# Refining a two-helix interface on a histidine kinase

The target is a HAMP domain-containing sensor histidine kinase from Bacteroides sp.; the sequence shown may be one domain of it.

Target sequence: VHRGLDIIRTQGERLMEFTESFRHLSYLPPPDKRLFSLSGLLENLYELLQGDMQVRAISFSIRSAPSSIFLLGDENQFSQVLLNLLKNAMQALEGRAQGSIRVSLQQTTDRILIEIANNGPAILPEMQEKIFVPFFTTKTEGSGIGLSLCRQILRLHKGHLFVKESSSEQTVFCIELPLEEYGSEERANVP

Starting binder sequence: MTFEEYMDERYEAYGSSDSKEFKKAFKNAKKFYREYVKIFKAEGSSSTFEIFKKYLEMMIEEFKR

Predicted starting complex, target first:
């Protein structure tokens, strides 16, 4: 009885995620670009996920250089990207005793780099591009849409998402964005 | 062309080079669309089916490499 109810609830949750993923693929609007704190967004996402990370014994850290980085973009769409990548990192650490997730934010003269590293199992080289292919998943219950949606959102922001490295020690997903998108006009309004 | 006819035709067109990974992804795509249609009791609006076909073709092209 309880197992039957758990299966039904899990199917309901999967269907909702499935529907939202498909809706986003079917109708991804142009980004509503505004200046927002990238560092602040990540801290908010950590607050959302920290309970789950504690239950799974996952250590988490964010490093930023400079300490405050602002991004011209659609904060809601970026929130979706970062949440998907963080959840993927947590899933890669399922069952691991000392899992860690490290986020690195860097701003250079011409770009912003966001790296999300986990110490889970390595992704085989031949799979490192395939995980971004729509409908590709090794999970029985996954839709295989999340990473392809992330690439679509980032493409609308002139960005790129790729596996920077994957080894027995860590896997690093990297987001690369041009800093030129900051436009001098938007910067003039920041005190 | 119906969803089932489209999927059968696309699978046959690619099939001589199908890998284990391709078969899983293709099956997952079929499951994905069938569940969507079932939830909304629609045969997939023409726009939804066209978007699905776009993403299926993206998947197929990646596996051709």
């Amino acid at each position: 009885v309880h197992r039957g109810l758990d299966i039904i609830r899990t199917q309901g949750e999967r269907l909702m995620e499935f529907t939202e993923s498909f809706r986003h693929l079917s109708y991804l609007p142009p980004p509503d670009k505004r200046l927002f704190s990238l560092s602040g967004l990540l801290e908010n996402l950590y607050e959302l996920l920290q309970g789950d990370m504690q239950v799974r014994a996952i250590s988490f850290s964010i490093r930023s250089a400079p300490s405050s980085i602002f991004l011209l973009g659609d904060e809601n769409q970026f929130s979706q990207v970062l949440l998907n990548l963080l959840k993927n990192a947590m899933q890669a650490l399922e069952g691991r005793a000392q899992g860690s997730i490290r986020v690195s934010l860097q701003q250079t003269t011409d770009r912003i780099l966001i790296e999300i590293a986990n110490n889970g199992p390595a992704i085989l080289p031949e799979m490192q591009e395939k995980i971004f292919v729509p409908f590709f998943t090794t999970k029985t219950e996954g839709s295989g849409i999340g990473l392809s949606l992330c690439r679509q959102i980032l493409r609308l922001h002139k960005g790129h998402l790729f596996v920077k490295e994957s080894s027995s020690e860590q896997t690093v997903f990297c987001i690369e964005l041009p800093l030129e998108e900051y436009g001098s006009e938007e910067r003039a309004n920041v005190p | 062309m119906t969803f089932e006819e489209y999927m059968d035709e696309r699978y046959e067109a690619y099939g001589s080079s199908d890998s284990k990974e391709f078969k899983k992804a293709f099956k997952n795509a079929k499951k994905f669309y069938r569940e969507y249609v079932k939830i909304f009791k629609a045969e997939g609006s023409s726009s939804t089916f066209e978007i699905f076909k776009k993403y299926l073709e993206m998947m197929i092209e990646e596996f051709k490499r």

The structures and the direction of every binding change described here are computational predictions, and no measurement has confirmed them.

## Across binder helices 2 and 3

The first variant combines three substitutions in the binder: A29F and E35V on helix 2, and F63W near the end of helix 3. Predicted effect: unfavorable for binding. In the starting design, binder Ala29 rests against target Phe135, Glu35 forms a salt bridge with target Arg14 and touches Phe18, and Phe63 covers target Lys130 and Val133. The model finds no reliable placement for the variant, so its new contacts cannot be read. One plausible factor is size, since phenylalanine is far bulkier than the alanine it replaces beside Phe135. The three changes are not separated, and the starting design remains the incumbent.

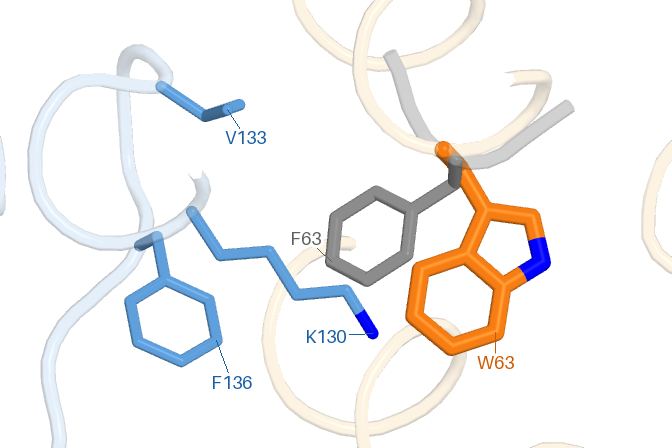
Binder substitution F63W laid onto the starting design's pose, with the old side chain in gray, the new one in orange and target residues Lys130, Val133 and Phe136 in blue. Each close-up shows one of several predicted models, with close polar atoms joined by dashes; the description keeps to bonds found in a majority of the models.

The next variant carries Y33W on helix 2 with F52I and F63V on helix 3. Evaluated computationally, the combination hurts binding. In the incumbent, binder Tyr33 only grazes target Phe22, while Phe52 sits against both Phe22 and Phe135, and Phe63 again covers Lys130 and Val133. Once more the predicted complex is too uncertain to show what replaces these contacts. Two of the substitutions trade an aromatic ring for a smaller aliphatic side chain, which may cost contact area, but no single change can be blamed. The incumbent stands.

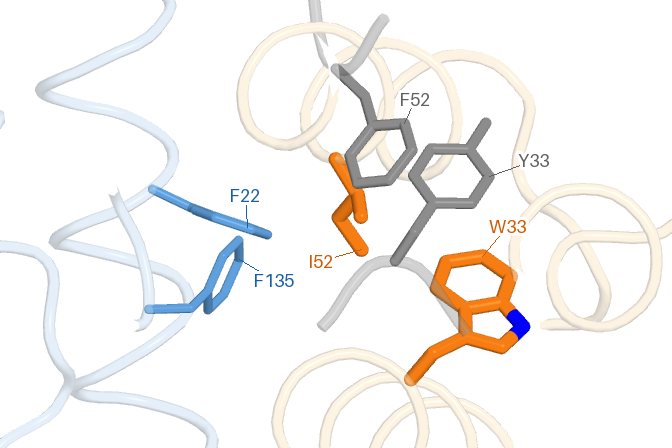
Binder substitutions F52I and Y33W near target residues Phe22 and Phe135.

## Position 21, beside target Lys130

E21D is a single substitution on helix 2 that shortens an acidic side chain by one carbon. The predicted affinity it confers exceeds that of the incumbent. Binder Glu21 touches target Met127 and Phe136; Asp21 keeps Phe136, gives up Met127, and gains both contact and a salt bridge with Lys130. Elsewhere, binder Thr48 loses Phe22 and Phe63 loses Lys130. Both side chains are acidic, so charge alone does not explain the gain; the likelier reason is that aspartate is better placed to pair with the lysine in this model. Asp21 is carried forward.

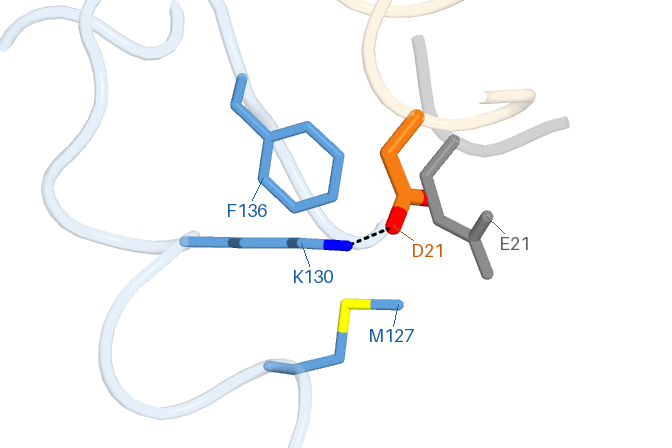
Binder substitution E21D near target residues Met127, Lys130 and Phe136.

## Helix 3 against the target's 133–136 loop

F52D puts an acidic side chain in the middle of helix 3. In the modelled complex, this variant binds far less favorably than the incumbent. Binder Phe52 lies against target Phe135, and the prediction offers no dependable position for Asp52. The probable reason is that a charged group is a poor partner for an aromatic, nonpolar surface. Phe52 stays.

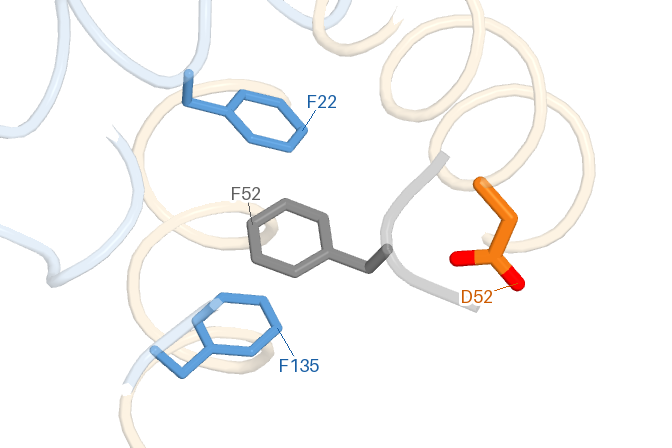
Binder substitution F52D laid onto the earlier design's pose, near target residues Phe22 and Phe135.

Y55Q, one helical turn further along, replaces an aromatic side chain with a polar amide. Introduced into this binder, it is a predicted improvement for binding. Tyr55 touches target Leu25, Pro134, Phe135 and Gln152, and hydrogen-bonds to Gln152. Gln55 keeps that hydrogen bond along with Leu25 and Phe135, but releases Pro134, which binder Met58 also loses. The variant therefore gains with fewer contacts, and the contacts do not explain why. Gln55 joins the incumbent.

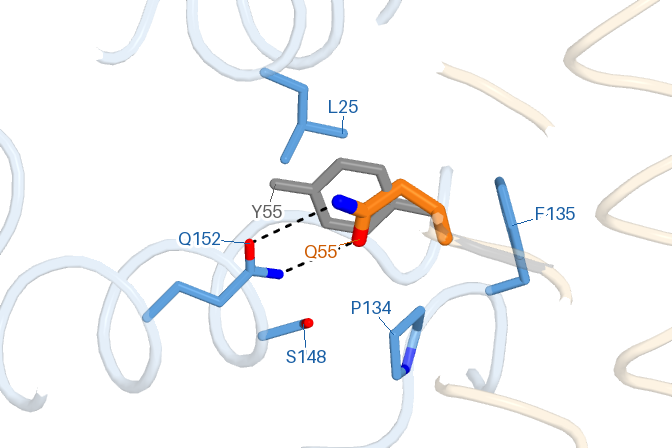
Binder substitution Y55Q near target residues Leu25, Pro134, Phe135, Ser148 and Gln152.

## The middle of helix 2 and its neighbors

The next variant combines F32M and F40H on helix 2 with S47R at the start of helix 3. Its grip on the target is predicted to tighten. Binder Phe32 touches target Phe18, Phe22, Phe135 and Ser143; Met32 keeps all but Phe22. His40 holds the contact with Thr19 that Phe40 makes. Ser47 has no steady partner, whereas Arg47 lies against Tyr27, probably because its side chain is much longer. Unchanged binder residues gain too: Asn28 hydrogen-bonds to the backbone of Gly142, Lys31 forms a salt bridge with Glu141, and Tyr36 meets Phe18. The credit belongs to the group, and all three substitutions carry forward.

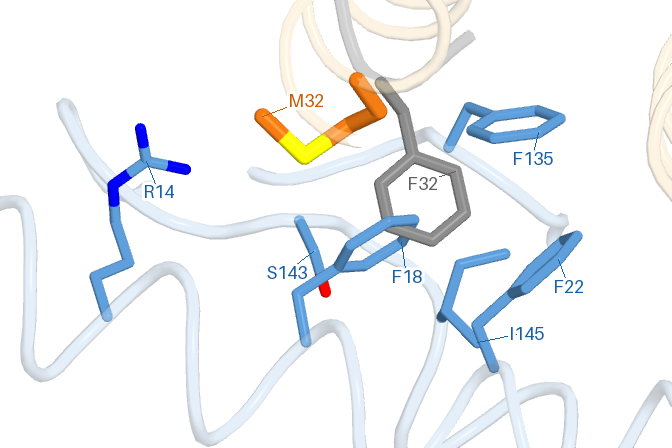
Binder substitution F32M near target residues Arg14, Phe18, Phe22, Phe135, Ser143 and Ile145.

A25T and E35Q on helix 2 are now joined by M58I on helix 3. The predicted effect is favorable for binding. Binder Ala25 touches only target Phe136, while Thr25 reaches Phe135 as well, plausibly because it is larger. Gln35 keeps Glu35's contact with Leu15. Ile58 stays on Pro134 but leaves Gln152. Around them, Gln55 gains Phe22, Asp21 loses its packing against Lys130, and Met59 loses Phe135. The benefit cannot be assigned to one change, and the incumbent takes on all three.

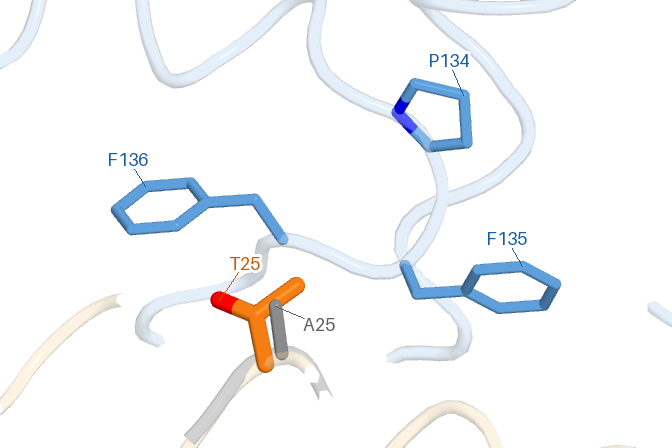
Binder substitution A25T near target residues Pro134, Phe135 and Phe136.

K31R on helix 2 comes together with R47K and L56I on helix 3. Evaluated computationally, the combination neither helps nor hurts binding appreciably. Arg31 keeps Lys31's salt bridge with target Glu141 and adds a hydrogen bond to the backbone of Gly142. Lys47 touches Tyr27 as Arg47 does, and Ile56 rests on Phe135, which Leu56 only skims. Binder Lys24 also gains a hydrogen bond to the backbone of Thr137. The near-tie is consistent with positive charge being preserved at positions 31 and 47, although the added contacts bring no predicted gain. The incumbent is kept.

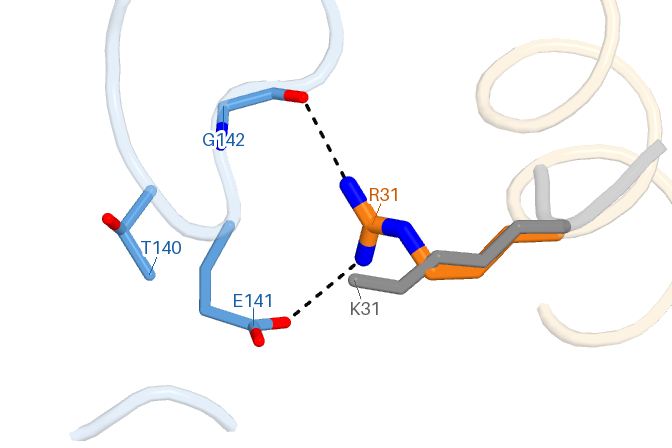
Binder substitution K31R near target residues Thr140, Glu141 and Gly142.

K31Y tests the same helix 2 position alone. The predicted affinity it confers trails that of the incumbent. Lys31 pairs with target Glu141; Tyr31 loses that salt bridge and makes only marginal contact with Leu15. The simplest inference is that tyrosine carries no positive charge to offer the glutamate. Lys31 remains.

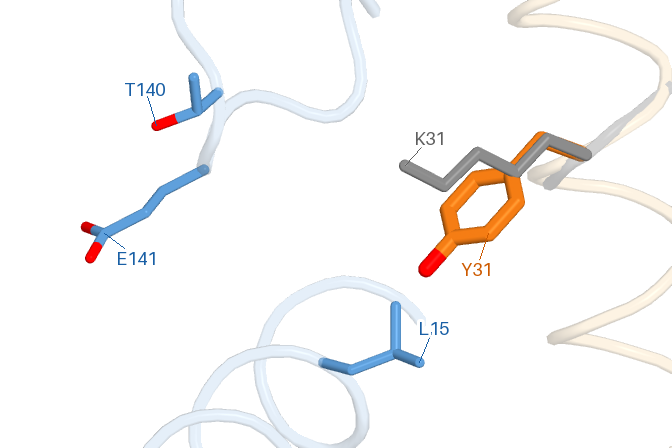
Binder substitution K31Y near target residues Leu15, Thr140 and Glu141.

## The outer ends of the two helices

D21I returns to the start of helix 2 with a nonpolar side chain. In the modelled complex, the variant binds less favorably than the incumbent. Ile21 keeps contact with target Phe136 and adds Met127, but the salt bridge from Asp21 to Lys130 disappears. Binder Glu62 gains a salt bridge with target Arg155, which does not make up the difference. Losing the charge opposite Lys130 is the likely cost, and Asp21 stays.

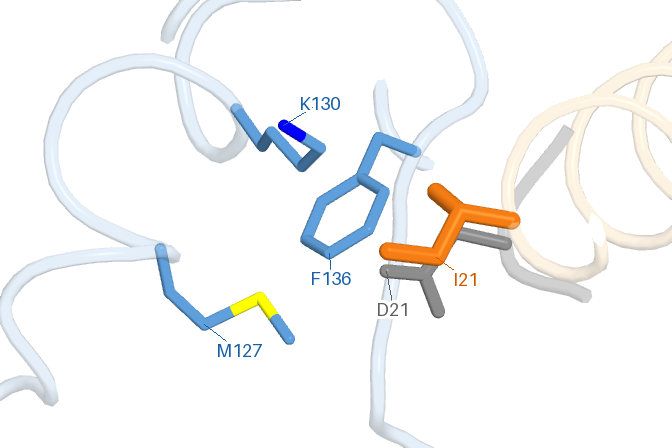
Binder substitution D21I near target residues Met127, Lys130 and Phe136.

The next variant joins H40N on helix 2 with R47W and F63V on helix 3. Introduced together, they are a large predicted setback for binding. Asn40 exchanges His40's contact with target Thr19 for a hydrogen bond to Arg23. Trp47 still rests on Tyr27. Val63 merely grazes Val133, which Phe63 covers more fully, as expected of a smaller side chain. Glu62 again gains its salt bridge with Arg155. How much each substitution contributes is unresolved, and none is adopted.

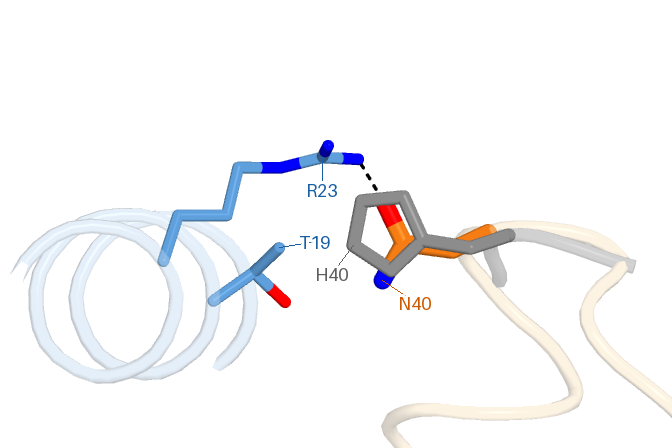
Binder substitution H40N near target residues Thr19 and Arg23.

## Position 52, facing Phe18, Phe22 and Phe135

F52M swaps the ring for a flexible, nonpolar chain. The variant's predicted grip on the target loosens. In the incumbent, Phe52 touches target Phe18, Phe22 and Phe135; Met52 keeps the last two and loses Phe18, while binder Gln55 loses Phe22. Methionine lacks an aromatic ring, which may matter among three phenylalanines. The incumbent holds.

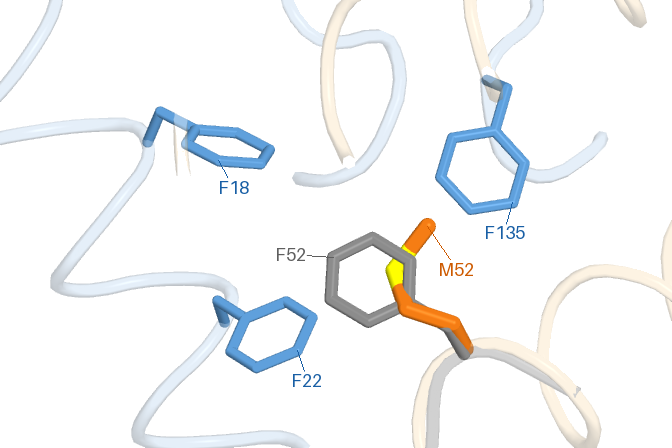
Binder substitution F52M near target residues Phe18, Phe22 and Phe135.

F52N places a small polar amide at the same site. Its predicted effect is strongly unfavorable for binding. Asn52 retains only target Phe22, and on helix 2 Gln35 loses Leu15 and His40 loses Thr19. A polar side chain probably suits this nonpolar surface poorly. Phe52 is retained.

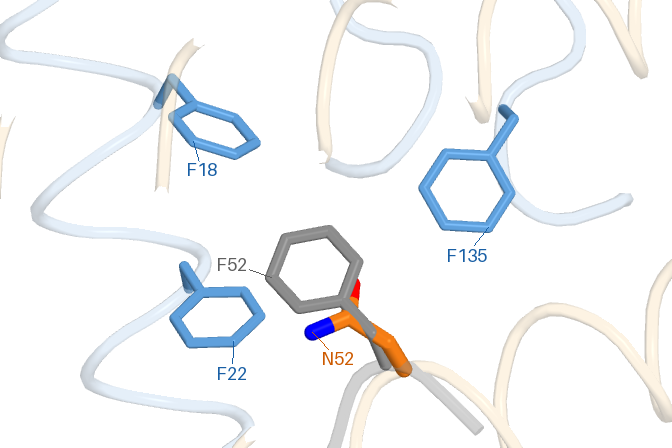
Binder substitution F52N near target residues Phe18, Phe22 and Phe135.

A29E on helix 2 is combined with R47Q and L56F on helix 3. Evaluated computationally, the trio hurts binding badly. In the incumbent, Ala29 lies against target Phe135, Arg47 against Tyr27, and Leu56 just reaches Phe135. The variant's predicted pose is too unsure to reveal new contacts. A charged glutamate beside Phe135 is one possible cause, but the three effects cannot be told apart. The incumbent is unchanged.

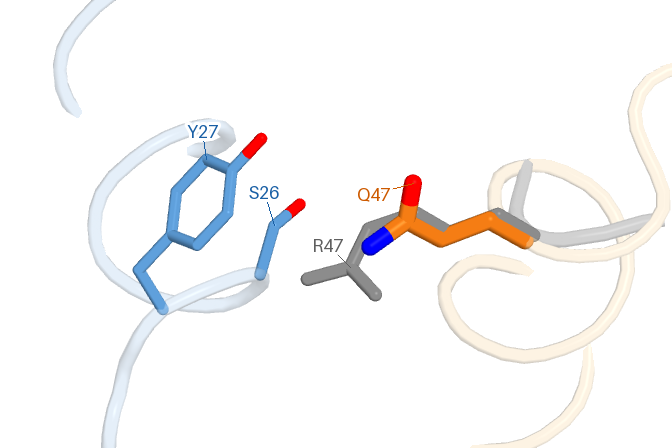
Binder substitution R47Q laid onto the earlier design's pose, near target residues Ser26 and Tyr27.

F52L keeps position 52 nonpolar but removes the ring. The predicted affinity it confers falls far below that of the incumbent. Leu52 loses all three phenylalanines and makes only slight contact with target Leu25. Binder Met32 gains Phe22, but Arg47 loses Tyr27, and both Ile51 and Gln55 lose Phe22. Since leucine is also nonpolar, greasiness alone seems insufficient here; the size and aromaticity of phenylalanine probably matter. Phe52 stays.

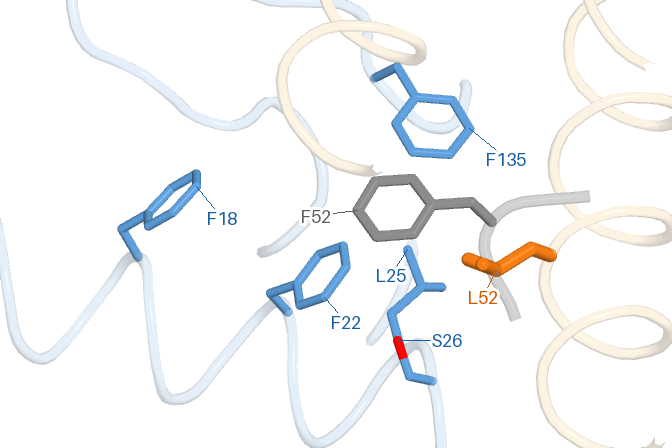
Binder substitution F52L near target residues Phe18, Phe22, Leu25, Ser26 and Phe135.

## The complete interface

The best design overall is the incumbent that includes A25T, E35Q and M58I, together with the earlier E21D, Y55Q, F32M, F40H and S47R. It is predicted to bind far better than the starting design, through a confidently modelled interface.

Final binder sequence: MTFEEYMDERYEAYGSSDSKDFKKTFKNAKKMYRQYVKIHKAEGSSRTFEIFKKQLEIMIEEFKR

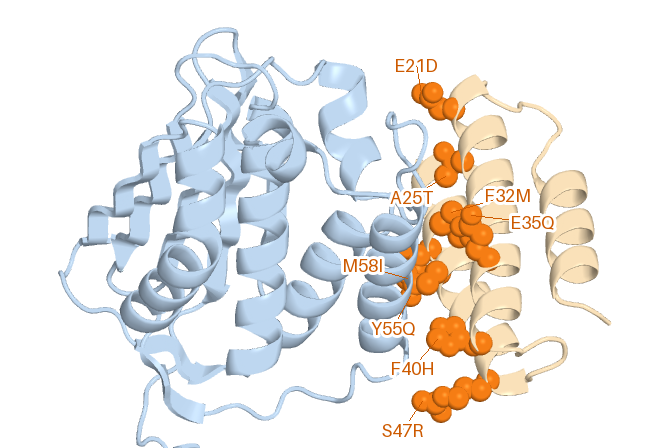
The whole final complex, with the target in pale blue, the binder in pale orange and the side chains that differ from the start as orange spheres.

## What this target wants from a binder

The predictions favor an aromatic anchor on helix 3, flanked by charges matched to the target. Position 52 is the clearest case: phenylalanine meets target Phe18, Phe22 and Phe135, and aspartate, asparagine, leucine and methionine are each predicted to be worse on their own, methionine less severely than the others.

Position 21 favors a short acid facing Lys130, with aspartate ahead of both glutamate and isoleucine. Position 31 favors a positive charge facing Glu141: tyrosine is worse, while arginine appears tolerated within a neutral combination. At position 55, glutamine is preferred to tyrosine, for reasons the contacts leave open.

Other lessons are less certain because the substitutions came in groups. Thr25, Met32, Gln35, His40, Arg47 and Ile58 all belong to favored combinations. Lysine also appears acceptable at position 47, where it keeps the contact with Tyr27. Ala29 and Phe63 are best left alone for now, since every combination that changes either one is predicted to be worse.

The main things to avoid are polar, charged or ringless side chains at position 52, and the loss of charges that pair with Lys130 and Glu141. Added contacts are not a reliable guide by themselves: Y55Q improves the prediction with fewer, while the combination containing K31R gains several without a clear benefit.